# Nanobody substitutions against a YbgC/FadM family thioesterase

The surface covered by this nanobody (VHH) lay on a YbgC/FadM family acyl-CoA thioesterase from Pseudomonadota. It spanned a helical region and a neighboring strand, with a mix of charged and hydrophobic side chains.

Target sequence: MAHTTHIKVRGYHLDLYSHVNNARYLEFLEEARWSFFEDKSDLPRFMKSGLALIVVNINIDYRHAATIGDELAIETSVKSLGNRSAVMHQRVVLQGSGKLVAEADVTFVAFDSRQGKAVAIDGELLALLQGLQEDKASMA

Starting nanobody: QLQLVESGGGLVQAGGSLRLSCTASGSVYGMGWFRQGPGKEREFVALIRWITGRTYYADSVKGRFTISRDNAKNTLYLQMNSLKSEDTAVYYCAAYPSGSDFGTVWGKGTRVTVSS

The helical part ran from target E30 to K48, and the strand from L51 to V55. Numbering is sequential along each chain and follows no antibody scheme. All structures and binding changes were computed, not measured in the lab. Each candidate was compared with the parent sequence, meaning the best design up to that point.

## 1. Y29R

The starting nanobody had no reliable placement on the target, so its Y29 had no assignable contacts. With Y29R, predicted binding got better, and the substitution was carried forward. R29 formed salt bridges with target E30 and E31 and lay against E30 and W34, suggesting that this acidic patch suited arginine better than tyrosine.

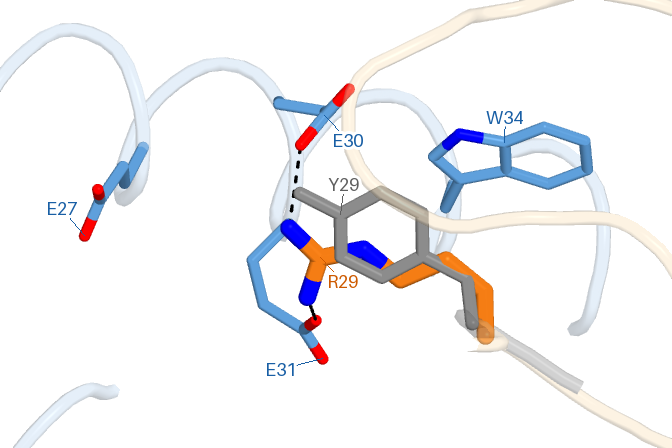
Y29R, with the old side chain in gray, the new one in orange and target E27, E30, E31 and W34 in blue. The close-ups each come from a single predicted structure, whose polar contacts are dashed; the text follows the consensus of the predictions, so the two can differ.

## 2. L47W

Binder L47 rested against target L43 and M47. With L47W, the candidate likely ranked far below the parent sequence as a binder, and leucine stayed. No dependable complex emerged, perhaps because the bulky indole could not fit against those residues.

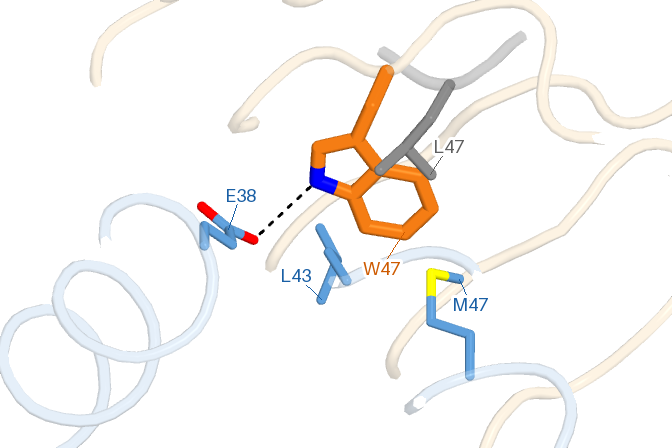
L47W beside target E38, L43 and M47.

## 3. R29N

R29N replaced the arginine that paired with target E30 and E31 and touched W34. The computed verdict was roughly neutral for binding, so R29 remained. N29 hydrogen-bonded to target E30 and still met W34, while binder Y96 gained a hydrogen bond to the target M47 backbone. Neutral polar contacts could apparently stand in for the salt bridges.

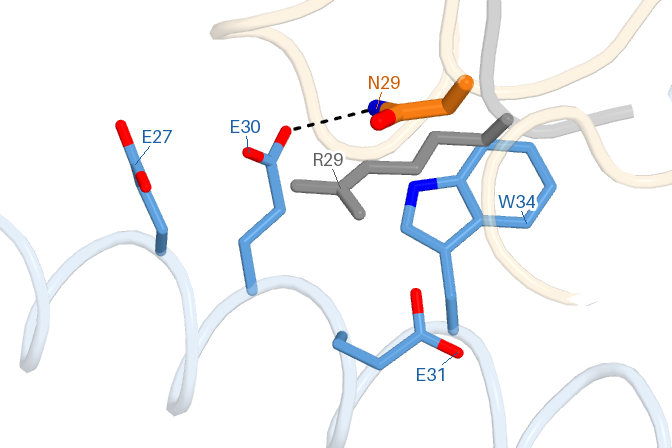
R29N with target E27, E30, E31 and W34.

## 4. Y96D

Binder Y96 contacted target W34, E38, L43 and M47. What Y96D produced was far weaker predicted binding, and it was dropped. The nanobody could no longer be placed reliably. Aspartate probably gave up hydrophobic contact while bringing a negative charge near target E38.

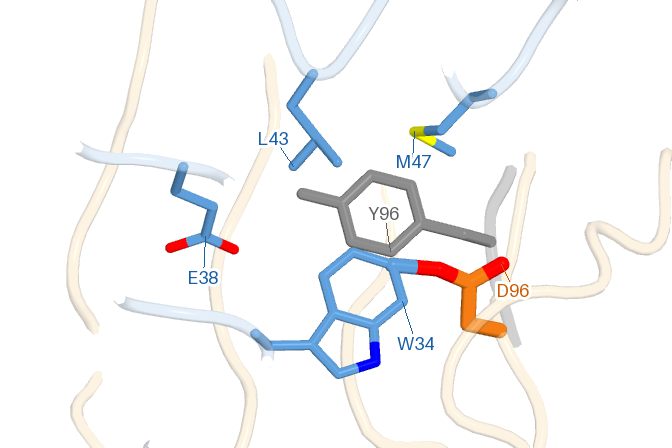
Y96D among target W34, E38, L43 and M47.

## 5. L47D

L47D changed the binder leucine lying against target L43 and M47. Modeling suggested that it greatly loosened binding, so the parent sequence stood. The binding orientation became uncertain, plausibly because a carboxylate is costly to bury against nonpolar side chains.

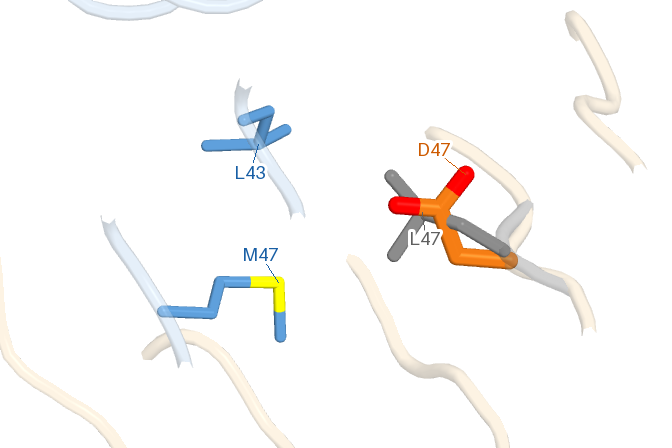
The L47D variant laid onto the earlier design's pose, with target L43 and M47.

## 6. T104D

Binder T104 touched target M47 and hydrogen-bonded to its backbone. In the predictions, the T104D candidate performed far worse than the parent sequence and was set aside. It had no trustworthy binding geometry. Aspartate lacks threonine's methyl group and hydroxyl donor, and either loss, or the added charge, may have mattered.

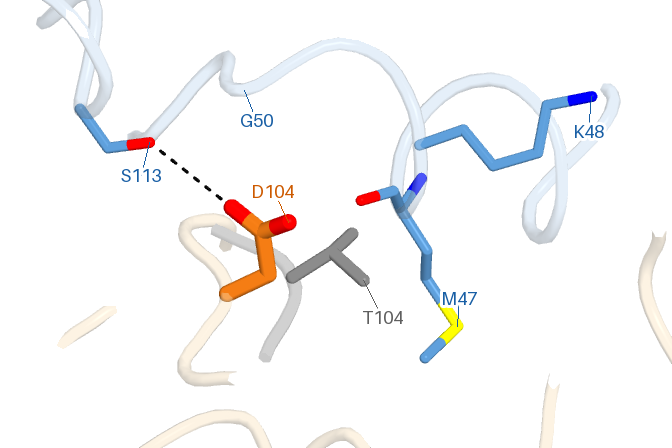
T104D with target M47, K48, G50 and S113.

## 7. Y96M

Y96M replaced the tyrosine contacting target W34, E38, L43 and M47. When it came to this substitution, predicted binding got far better, and M96 joined R29 in the parent sequence. Methionine kept contact with target W34 and M47, and binder R54 gained a salt bridge to target E38. A flexible hydrophobic chain may have fitted better than the rigid ring, leaving E38 accessible.

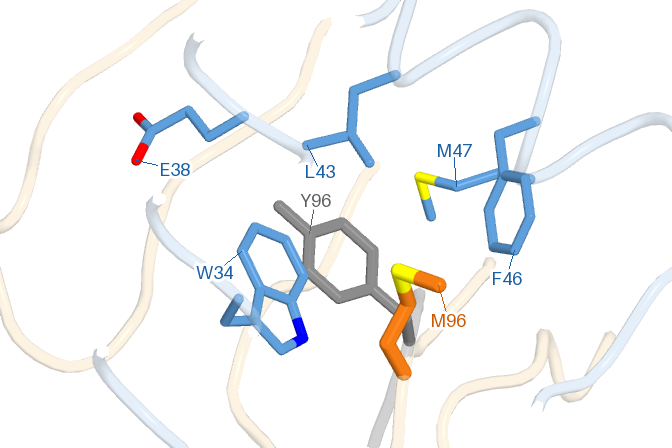
Y96M among target W34, E38, L43, F46 and M47.

## 8. T52N

Binder T52 only grazed target E31. With T52N, the candidate was predicted to rank below the parent sequence, and threonine was retained. N52 made no consistent target contact, and so small a contact change did not explain the decline.

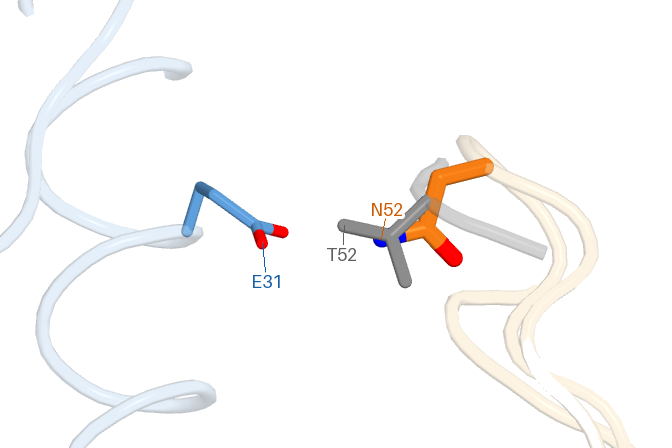
T52N near target E31.

## 9. R54D

R54D reversed the charge of the binder residue paired with target E38. The computed verdict was destabilizing for binding, so R54 stayed. D54 found no lasting partner on the target. Losing the salt bridge beside an acidic surface was the likely cost.

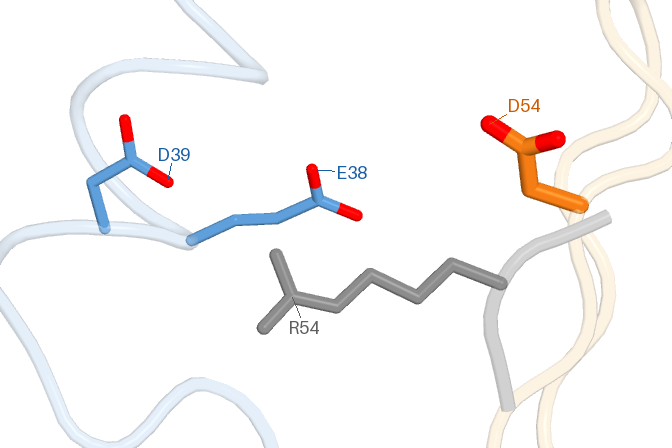
R54D with target E38 and D39.

## 10. G30D

Binder G30 made only glancing contact with target W34. What G30D produced was tighter predicted binding, and it entered the parent sequence.

D30 sat against target E38, an apparently unfavorable meeting of like charges. However, binder R29 traded its salt bridge with target E30 for one with E38, binder R49 switched from target E31 to D39, and binder L47 gained contact with target P44. This rearrangement may have outweighed the local repulsion.

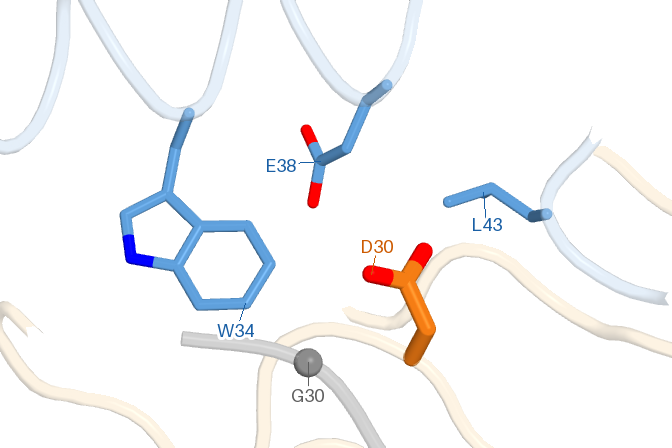
G30D beside target W34, E38 and L43.

## 11. A94V

Binder A94 scarcely reached target M47. The modeled complex suggested that A94V left binding about the same, and it was not adopted. V94 made fuller contact with M47, and binder F34 reached target K48, but the extra contact evidently added little.

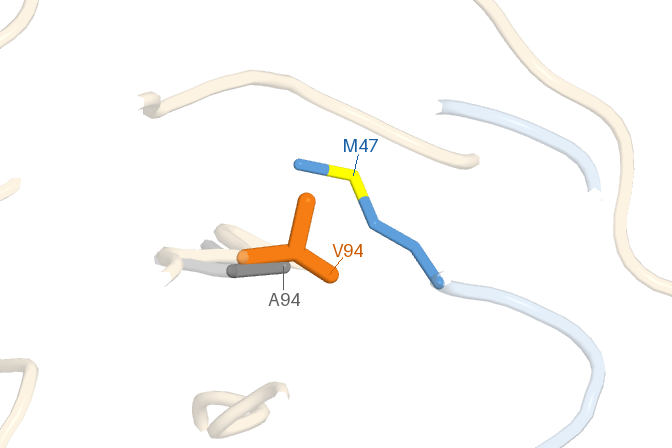
A94V next to target M47.

## 12. L47Y

Binder L47 now lay against target L43, P44 and M47. The L47Y candidate was predicted to perform far worse than the parent sequence and was discarded. No convincing arrangement of the complex remained. Taken with tryptophan and aspartate, this pointed to a need for both moderate size and nonpolar character.

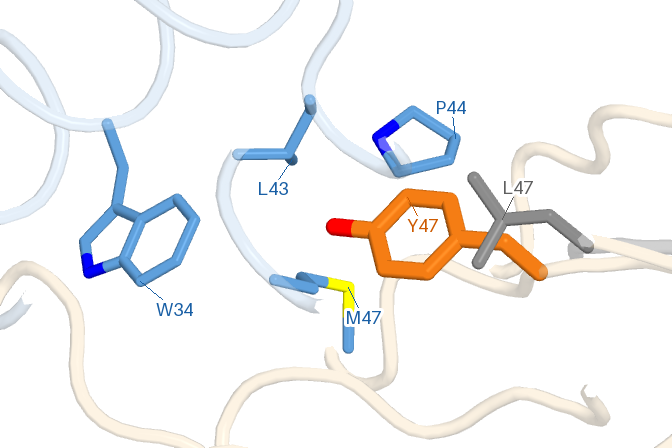
L47Y with target W34, L43, P44 and M47.

## 13. D101L

Binder D101 touched target I54 and hydrogen-bonded to the V55 backbone. As for D101L, predicted binding got far worse, so aspartate stayed.

L101 contacted target R33, W34, F37 and L53 and formed a backbone hydrogen bond with L53. Binder G103 and T104 gained hydrogen bonds to the target backbone at L51 and M47. Meanwhile, binder M96 lost target F37 and F46, and binder G99 lost its hydrogen bond to target W34. Aspartate probably held the loop in an arrangement that the new contacts could not replace.

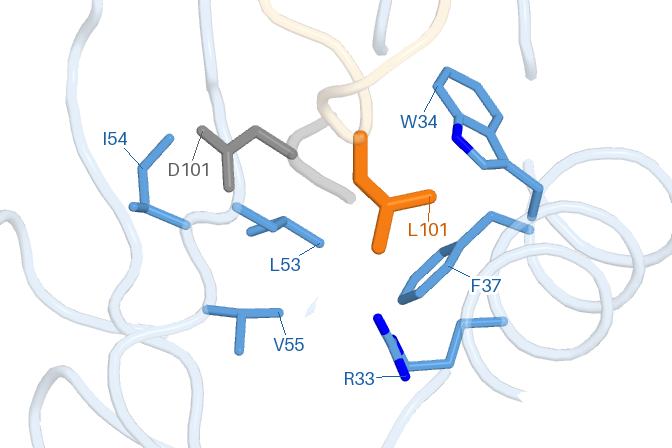
D101L among target R33, W34, F37, L53, I54 and V55.

## 14. M96Y

Binder M96 nestled among target W34, F37, F46 and M47. With M96Y, the candidate likely ranked below the parent sequence in predicted binding, and methionine was kept. Y96 touched target W34, F37, L43 and M47 and hydrogen-bonded to the F46 and M47 backbone. However, binder G99, S100 and F102 lost contacts with target W34, V55 and R33, respectively, suggesting that the ring displaced the adjoining loop.

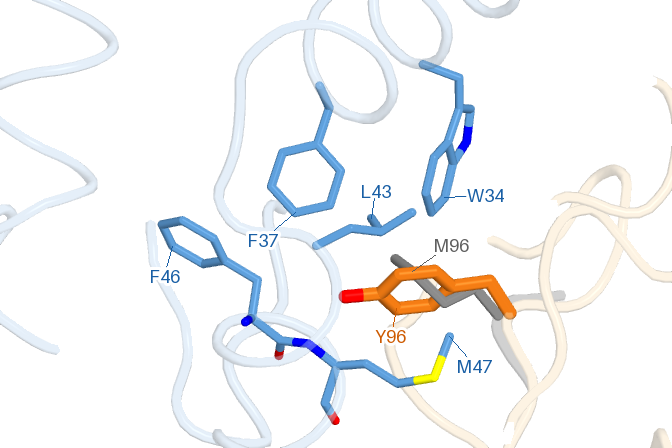
M96Y with target W34, F37, L43, F46 and M47.

## 15. R29Y

R29Y replaced the arginine that now bridged target E31 and E38 and leaned on W34. The computed verdict was strongly destabilizing for binding, so R29 remained. Y29 touched target E30, E31 and W34, but the salt bridges were gone, and the contacts of binder M96, G99 and S100 shifted. Removing the positive charge may also have left binder D30 uncompensated beside target E38.

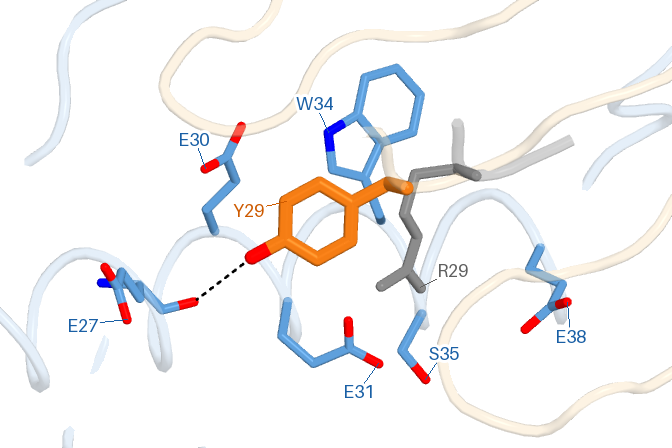
R29Y with target E27, E30, E31, W34, S35 and E38.

## What the predictions favored

The best design was candidate 10, which carried Y29R, G30D and Y96M. It ranked far above the start and had a confidently predicted interface.

Final nanobody: QLQLVESGGGLVQAGGSLRLSCTASGSVRDMGWFRQGPGKEREFVALIRWITGRTYYADSVKGRFTISRDNAKNTLYLQMNSLKSEDTAVYYCAAMPSGSDFGTVWGKGTRVTVSS

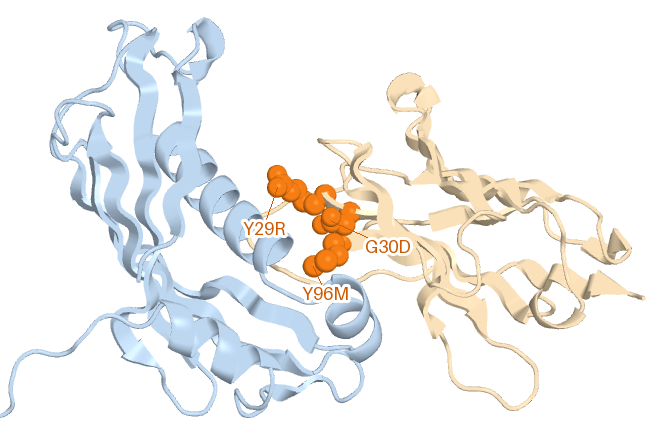
The whole final complex, with the target in pale blue, the binder in pale orange and side chains that differ from the start as orange spheres.

Over the target's hydrophobic surface, the predictions favored medium-sized nonpolar side chains: binder L47 against target L43, P44 and M47, and binder M96 against target W34, F37, F46 and M47. Binder F102, which was never varied, covered much of the same aromatic patch. Nearby, they preferred binder D101, bonded to the target V55 backbone, and binder T104 against target M47.

Along the acidic helix, they favored a polar side chain at binder position 29. Arginine served in the final design, although asparagine had matched it in an earlier parent sequence. Binder D30 helped with R29 and R49 present to pair with target acids. Binder T52 and R54 also outranked their replacements, though neither held a steady contact in the final complex.

The changes to avoid, by these predictions, were large aromatics at binder position 47, tyrosine at 29 or 96, aspartate at 47, 54, 96 or 104, and leucine in place of the backbone-bonding aspartate at 101.